Designing a nanobody against a virulence factor domain-containing protein

The target is a virulence factor domain-containing protein, and the sequence used here may be just one domain of it. The site spans helices bearing both acidic and hydrophobic side chains, a neighboring set of strands, and parts of two loops.

Target sequence: MAEVTVVFWRDIPAQVIVGKGRRGAKVQLTERFEQAIDRCAMKIGAKDADAYLAEWRKAPPYEAEGEQEDVARREAARLEAEYDTERLKALIASDGWAKA

Starting nanobody: QVQLVESGGALVQPGGSLRLSCAASGFTVRFSRMRWYRQAPGKEREWVATIGSTGGATAYEDSVKGRFTISRDDARNTVYLQMNSLKPEDTAVYYCAKLDLDIETLTQTISWGQGTQVTVSS

Folding the sequences together gives this model.
Amino acid sequence: MAEVTVVFWRDIPAQVIVGKGRRGAKVQLTERFEQAIDRCAMKIGAKDADAYLAEWRKAPPYEAEGEQEDVARREAARLEAEYDTERLKALIASDGWAKA
Amino acid sequence: QVQLVESGGALVQPGGSLRLSCAASGFTVRFSRMRWYRQAPGKEREWVATIGSTGGATAYEDSVKGRFTISRDDARNTVYLQMNSLKPEDTAVYYCAKLDLDIETLTQTISWGQGTQVTVSS
């Protein structure tokens, strides 16, 4: 079993972390997630970087079967599929929040 | 390794114009949120302008809106600040900055350039 942590900005995922520290595996989601976060963040963090940074959070960790690197890639692929173009557009329209 | 090098600062008369450049290396400015700050003598460093990633959304401090324009040239990996209608109160050292987030600790670090001096005086 491997411990999975997903890092979000508001309700937009950005990175999958499996395990702890330098020994863990990390997968950054593809650049469309960073771009979605940036479009929202420019509204609140253009002036005040602290306001933007305060919206980063780690989701509660969960367990998954497999080796750390395989788990990280599999969970990242699941998030890529779940957050399709239409879902990211909706998140951008709601300033990074799921459901208005 | 992130490096930022500002240039273009000069002495100019009120009403004049300058373009500052921030040459970046160690990362791609196109996909980064880049900022300009300035620090006048005896004052705290203050935010001036931000350009967002890819889409080029921009934001400005109220006292420079309409006079300053932030832009970038992706081919040269360079960020610019076009400053028009300069006033004595714009006198400062101008800094380019990139903010990085350590995802593990959720803490920020700031990469600064060396700064370039802008002096607006008759």

Residues are numbered sequentially along each chain, not by an antibody scheme. All structures and binding effects here are computed, and it would take experiments to confirm them.

At the start, the nanobody's first two binding loops, CDR1 and CDR2, face the target's helices and the loop around target A46, while CDR3 reaches across to the strands. Each step makes one or two replacements in the template, meaning the best nanobody so far. They carry forward only if the variant beats it.

Step 1 makes the replacement F31Q in CDR1, which is predicted to weaken binding. The phenylalanine rests against target E31, and a flexible, polar glutamine may be a poor substitute for its broad ring. The variant cannot be placed reliably on the target, however, so that explanation is tentative.

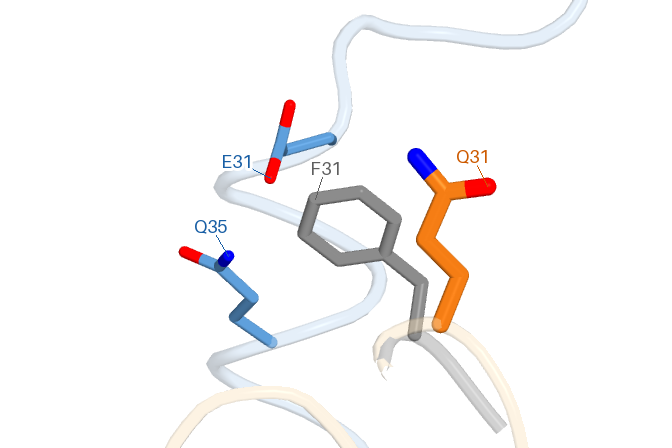
F31Q near target E31 and Q35, with the variant laid onto the earlier pose, the old side chain in gray, the new one in orange and target residues in blue. Only one of the repeated predictions is pictured each time, with dashes for its possible hydrogen bonds; the description keeps to bonds found in a majority of the models.

Step 2 pairs T54Y in CDR2 with L101V in CDR3, and comes out ahead in the prediction. Where threonine only grazes target Q35, tyrosine lies across E31, E34 and Q35 on the helix. The smaller valine keeps target L53 and exchanges W56 for Y52. Binder A59 also gains contact with target M42, and binder Q108 with target A49. The ring's wider coverage is a plausible benefit, though the two effects cannot be separated. Both replacements enter the template.

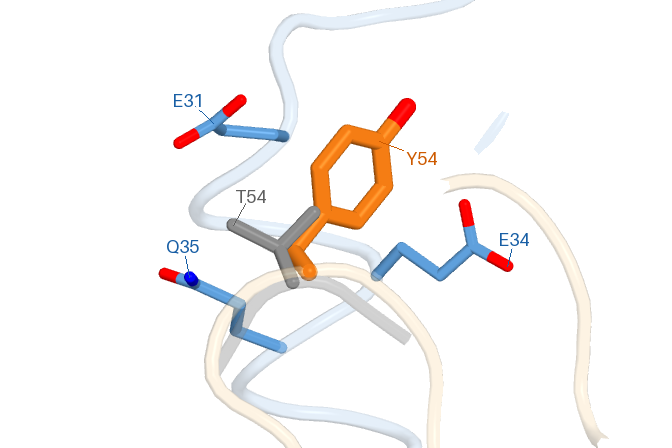
T54Y beside target E31, E34 and Q35, with the old binder laid onto the new pose.

Step 3 tries F31P with G55L, leaving predicted binding about the same. By now binder F31 only brushes target E34, and proline finds no lasting partner, so there may be little to lose there. Leucine, like the glycine before it, hardly reaches target Q35. Binder A59 loses target M42, and the template stays as it is.

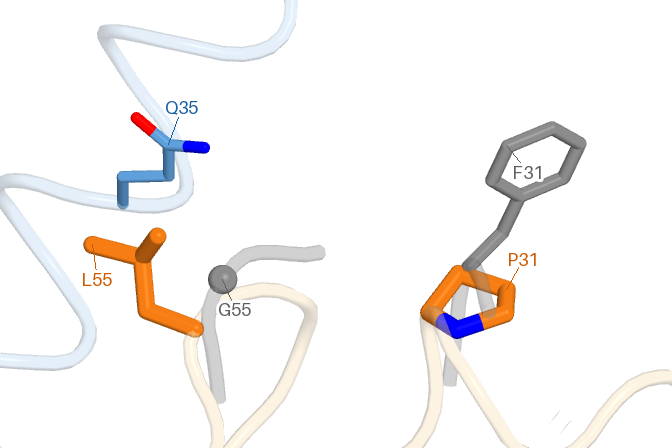
G55L and F31P, shown with target Q35.

In step 4, I103W in CDR3 comes out behind in the prediction. Isoleucine sits against V7 and W56 on the target's strands, and tryptophan adds Q15, while binder E104 and L106 pick up target G21 and R57 respectively. But binder T50 loses its hydrogen bond to the target A46 backbone, and binder V101 loses target Y52. The bulky ring may win local contact at the expense of the fit elsewhere.

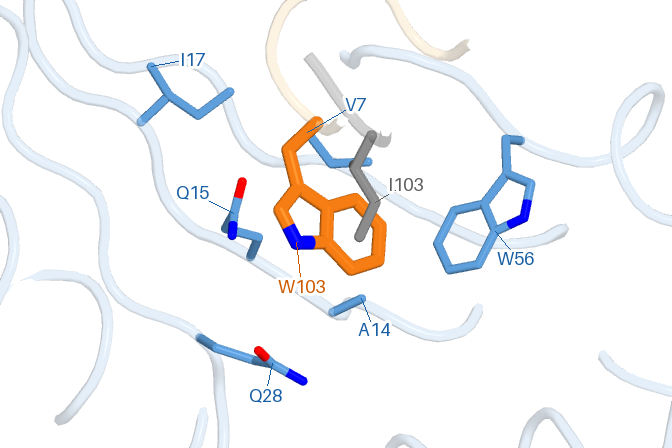
I103W among target V7, A14, Q15, I17, Q28 and W56.

Step 5 tries I103L, which is predicted to strengthen binding. Leucine reaches target V7, Q15 and W56, as tryptophan does, without the accompanying losses. Binder E104 gains a hydrogen bond to the target G21 backbone, and binder L106 meets target R57. Leucine is the same size as isoleucine but branches farther from the backbone, which suggests that shape matters here. It joins the template.

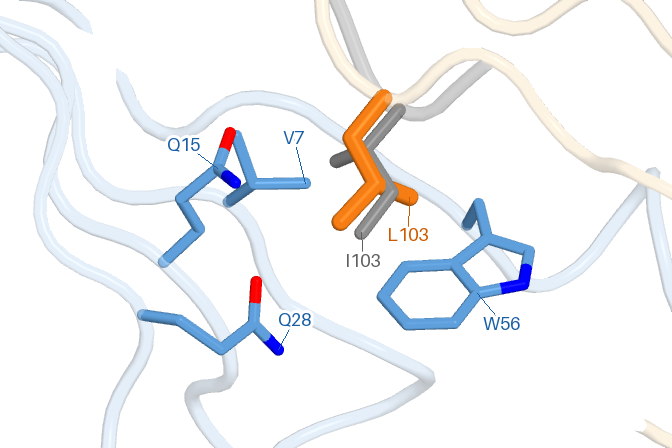
I103L with target V7, Q15, Q28 and W56.

Step 6 combines R35Y and E104D, and the prediction is roughly level. Arginine hydrogen bonds to the backbone of target G45, A46 and K47, whereas tyrosine leans on D48 and A49. Binder W47 and T50 lose their bonds to target A46, but new ones link binder Y37 and T50 to the same stretch of backbone, perhaps compensating. Aspartate keeps the salt bridge to target K26 and the backbone bond to K58, though it misses G21. Neither replacement is kept.

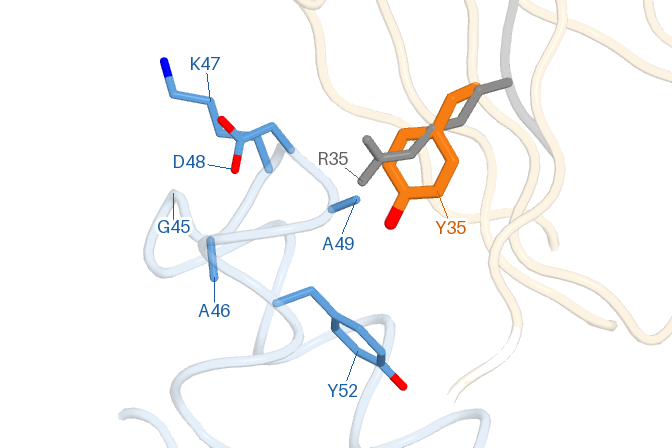
R35Y beside target G45 through A49 and Y52.

With G52P in CDR2, step 7 falls behind in the prediction. Glycine lies at the fringe of target D38 and M42, and proline makes fuller contact with M42. Binder F31 takes over from Y54 against target E31, while binder R35 loses target A49 and binder E104 its bond to target G21. Proline restricts the backbone, so it may shift how the whole nanobody sits.

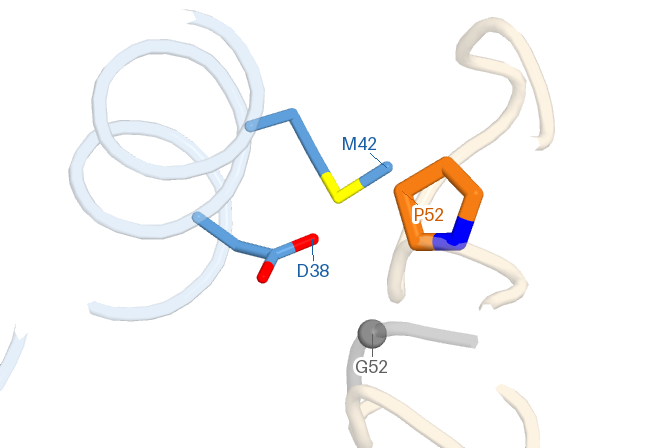
G52P next to target D38 and M42.

Step 8 introduces T50L and Q108F, which together are predicted to weaken binding greatly. Leucine still touches target M42 and A46, but has no hydroxyl to bond with the A46 backbone. Phenylalanine keeps target L53 while giving up A49 and the hydrogen bond to D50. Binder R35 also loses much of its hold on the target loop, although binder R33 gains contacts with target E34 and Y52. The larger side chains may crowd this region, but neither can be blamed alone.

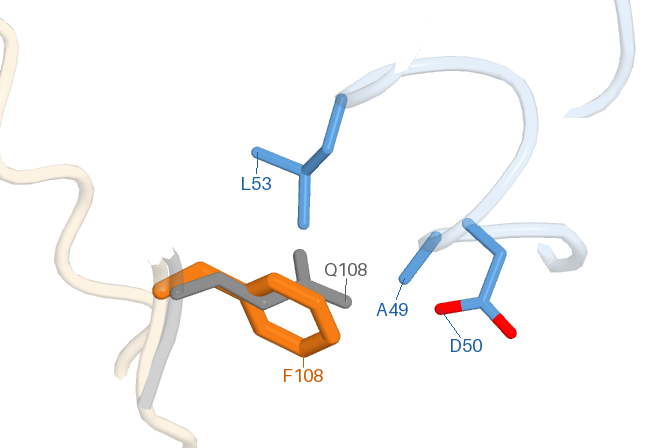
Q108F with target A49, D50 and L53.

Step 9, S53H with E104H, makes little difference to the prediction. Binder H53 keeps serine's bonds to target D38 and adds one to E34. Binder H104 keeps the backbone bond to target K58 but loses the G21 bond and, lacking a negative charge, the K26 salt bridge. The salt bridge from binder R33 to target D38 goes too. Gains and losses may cancel, and the template is unchanged.

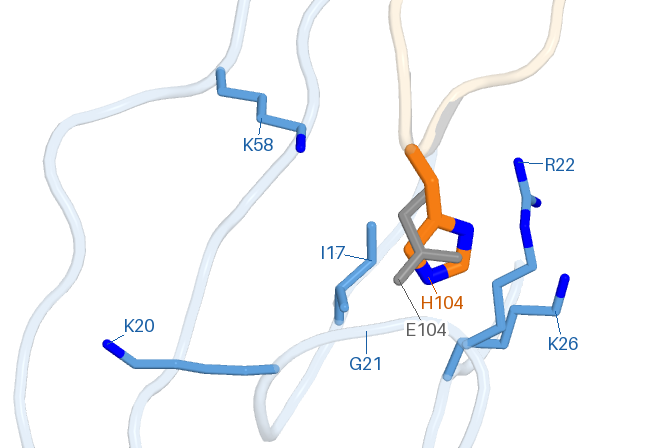
E104H among target I17, K20, G21, R22, K26 and K58.

In step 10, R33Q in CDR1 comes out ahead in the prediction. Arginine forms a salt bridge with target D38, bonds to the G45 backbone and touches Y52, while glutamine only skims D38 and Y52. Binder A57 gains target R39, but binder R35, W47 and T50 each lose a bond to the target backbone. The contacts do not explain the improvement, though fitting a long, charged side chain into this space may cost more than its bonds repay. R33Q becomes part of the template.

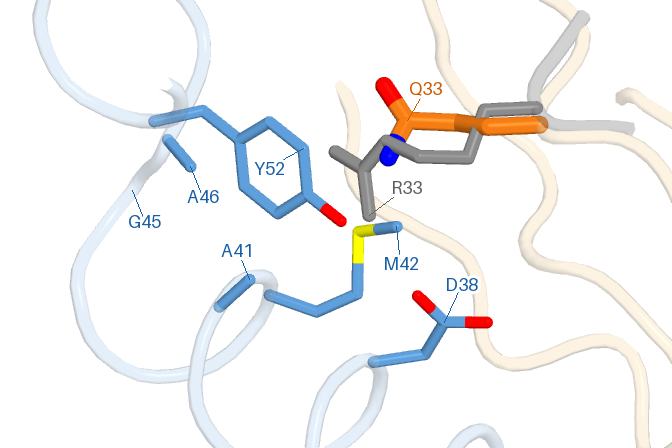
R33Q with target D38, A41, M42, G45, A46 and Y52.

Step 11 couples I51W with Q108F, and predicted binding weakens. Binder I51 scarcely meets target M42, and tryptophan makes no consistent contact. Phenylalanine again keeps target L53 but loses A49 and D50, and binder S53 loses its side-chain bond to target D38. Both variants carrying Q108F fare poorly, which casts suspicion on the ring without isolating it.

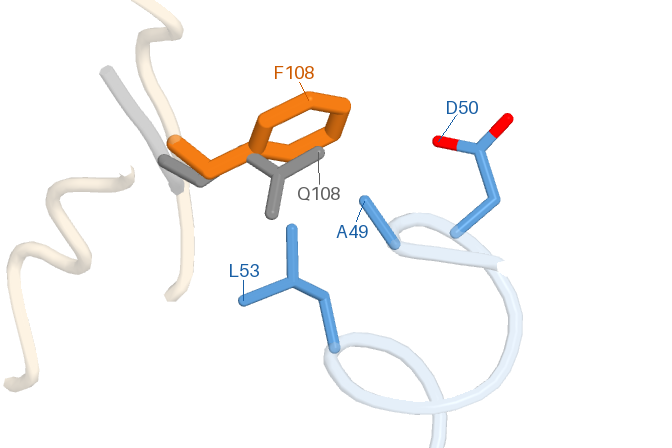
Q108F in this variant, beside target A49, D50 and L53.

Step 12 restores isoleucine with L103I and comes out behind in the prediction. Either side chain touches target V7, Q15 and W56, but with isoleucine, binder E104 loses its bond to target G21 and binder L106 leaves target R57. These are the same neighboring contacts gained in step 5, supporting the idea that leucine helps position the surrounding loop.

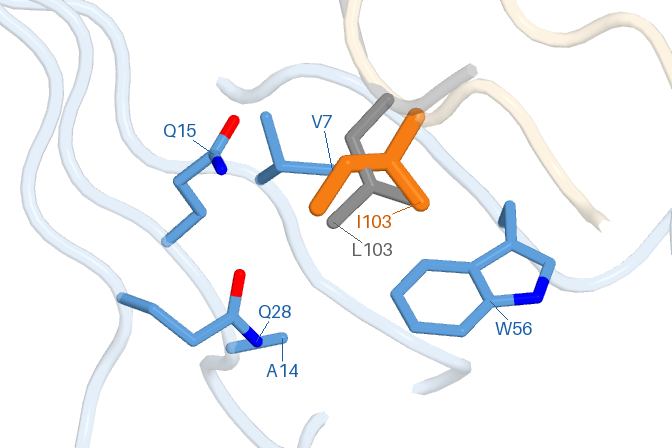
L103I among target V7, A14, Q15, Q28 and W56.

R35Y and L99M make up step 13, which lands far behind in the prediction. This time tyrosine finds no stable contact to replace arginine's bonds to the target A46 and K47 backbone. Methionine keeps target Y52 and adds A49, and binder Q33 gains a bond to target D38. Meanwhile binder R30, A57 and V101 lose target E31, R39 and Y52 respectively. An uncompensated loss at the target loop could explain the contrast with step 6, but both the template and the partner replacement differ.

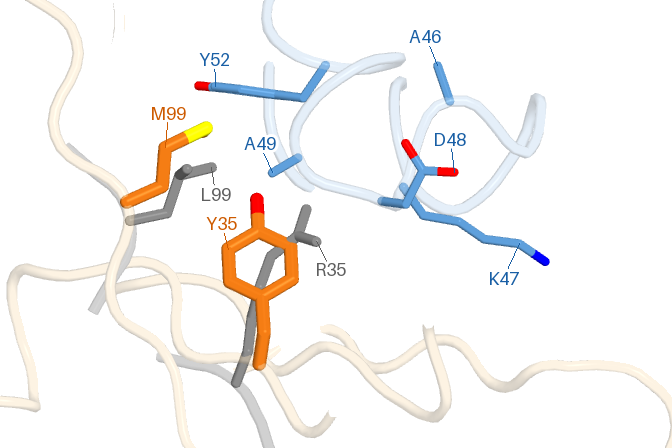
R35Y and L99M near target A46 through A49 and Y52.

Step 14 makes the CDR3 replacement T107Y, predicted to weaken binding sharply. Threonine has only a glancing contact with target L53, and tyrosine has none that persists. Binder V101 loses target Y52 and binder Q108 loses target A49, even as binder R35 and T50 regain bonds to the target backbone. The large ring may disturb CDR3, although the contacts alone hardly account for so big a drop.

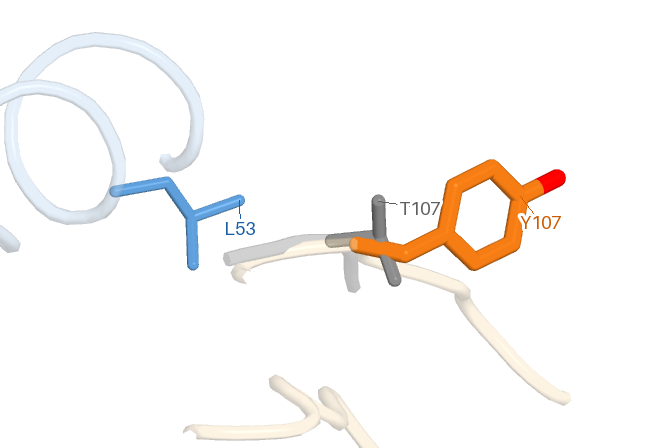
T107Y shown with target L53.

Step 15 brings S53N together with T107L and comes out behind in the prediction. Asparagine keeps a hydrogen bond to target E34 and the backbone bond to D38, but loses serine's side-chain bond to D38. Leucine at binder position 107, like tyrosine, does not settle against the target. Either change could be responsible.

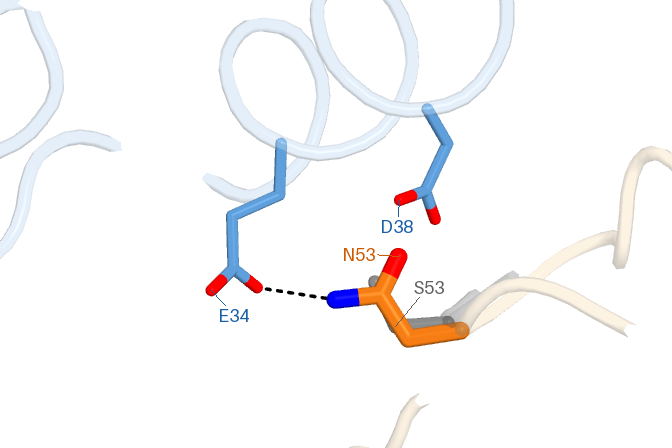
S53N beside target E34 and D38.

In step 16, G55Q in CDR2 is predicted to weaken binding. Glycine lightly touches target Q35, and glutamine adds only a faint contact with R39. Binder E104 gains contact with target K26, but binder R30 loses its salt bridge to target E31, which may be the greater cost. Since leucine is tolerated here alongside F31P, the position does not seem to demand glycine strictly.

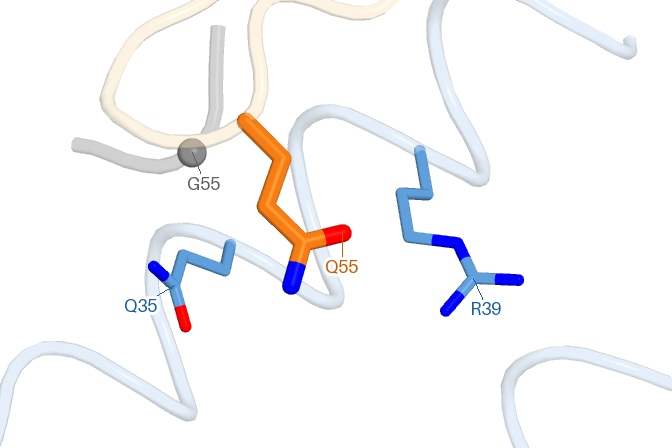
G55Q near target Q35 and R39.

Step 17 tests Q108M, with no clear change in predicted binding. Methionine preserves the contacts with target A49 and L53 but drops the hydrogen bond to D50, and binder E104 loses its bond to target G21. This suggests that a flexible chain reaching both A49 and L53 on the target matters more than the D50 bond. The template keeps glutamine.

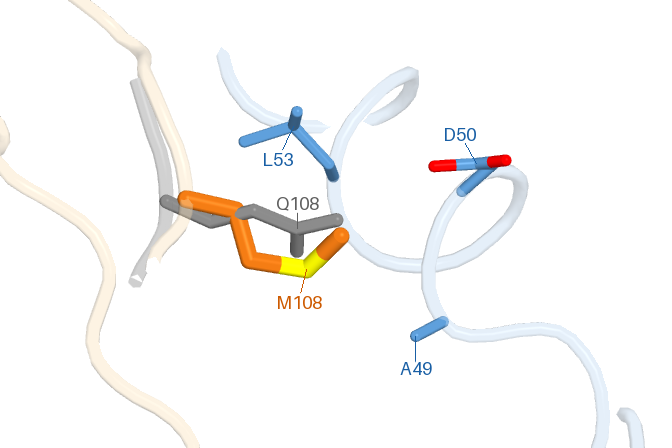
Q108M with target A49, D50 and L53.

R30K in CDR1, the replacement in step 18, comes out about even in the prediction. Lysine retains the positive charge but not the salt bridge to target E31, and binder S53 loses a bond to target D38. The bridge therefore looks dispensable, and its loss is unlikely to explain step 16 on its own. Arginine stays.

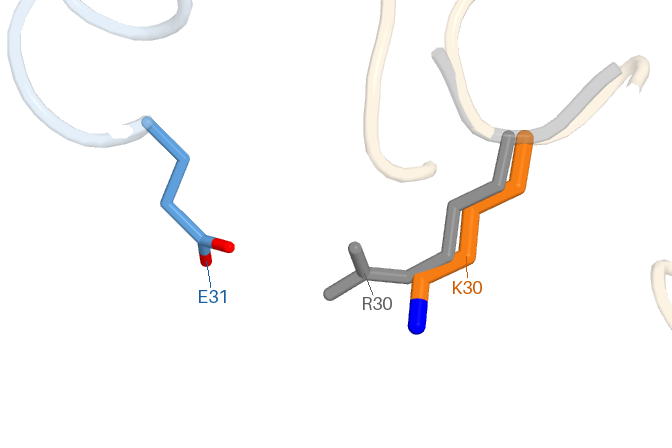
R30K beside target E31.

Step 19 tries Y54H, and predicted binding holds about steady. Histidine still lies against target E31 and E34, giving up Q35 while adding a hydrogen bond to E34, and binder R35 gains contact with target A46. A smaller polar ring appears to serve about as well, and the template retains tyrosine.

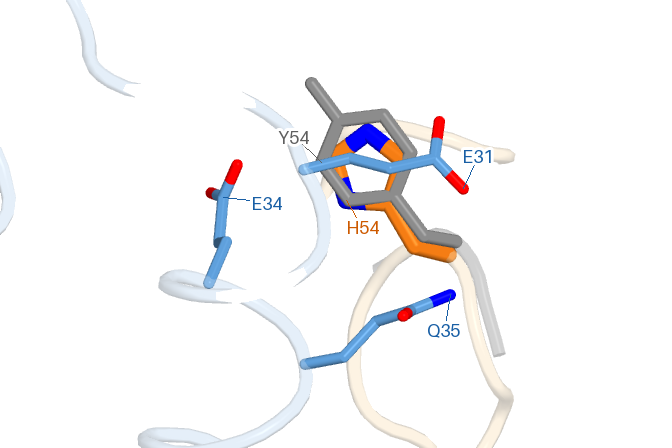
Y54H with target E31, E34 and Q35.

The best design overall is the template from step 10, carrying R33Q, T54Y, L101V and I103L. It comes out far ahead of the start in the prediction, and its interface is modelled with confidence.

Final nanobody: QVQLVESGGALVQPGGSLRLSCAASGFTVRFSQMRWYRQAPGKEREWVATIGSYGGATAYEDSVKGRFTISRDDARNTVYLQMNSLKPEDTAVYYCAKLDVDLETLTQTISWGQGTQVTVSS

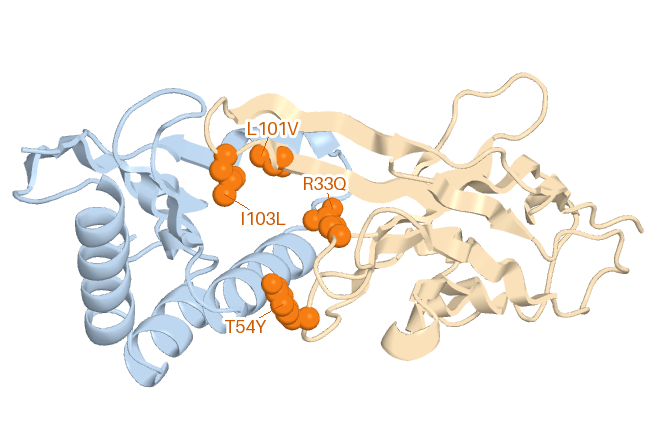
The final complex, with the target in pale blue, the binder in pale orange and side chains that differ from the start as orange spheres.

Against this target, the predictions favor a CDR3 with moderately sized hydrophobic side chains. Binder L99, V101 and L106 cover the target from Y52 to R57, and L103 meets target V7, Q15 and W56, where leucine does better than isoleucine or tryptophan. An acid at binder position 104 pairs with target K26, though it may not be essential. Position 108 suits a flexible glutamine or methionine against target A49 and L53.

Along the target's acidic helix, the predictions favor a tyrosine or histidine ring at binder position 54, a side chain at 53 that can hydrogen bond to target E34 and D38, and glutamine over arginine at binder position 33, despite the lost salt bridge. Binder T50 and A59 cover target M42, while binder R35 donates hydrogen bonds to the target loop's backbone.

The binder replacements to avoid are proline at 52, glutamine at 55, probably glutamine at 31, and especially tyrosine at 107. Phenylalanine at 108 is suspect, as is R35Y combined with L99M, though that evidence comes only from paired changes. Overall, the predictions tend to favor side chains that fit their own patch without pulling their neighbors off the target.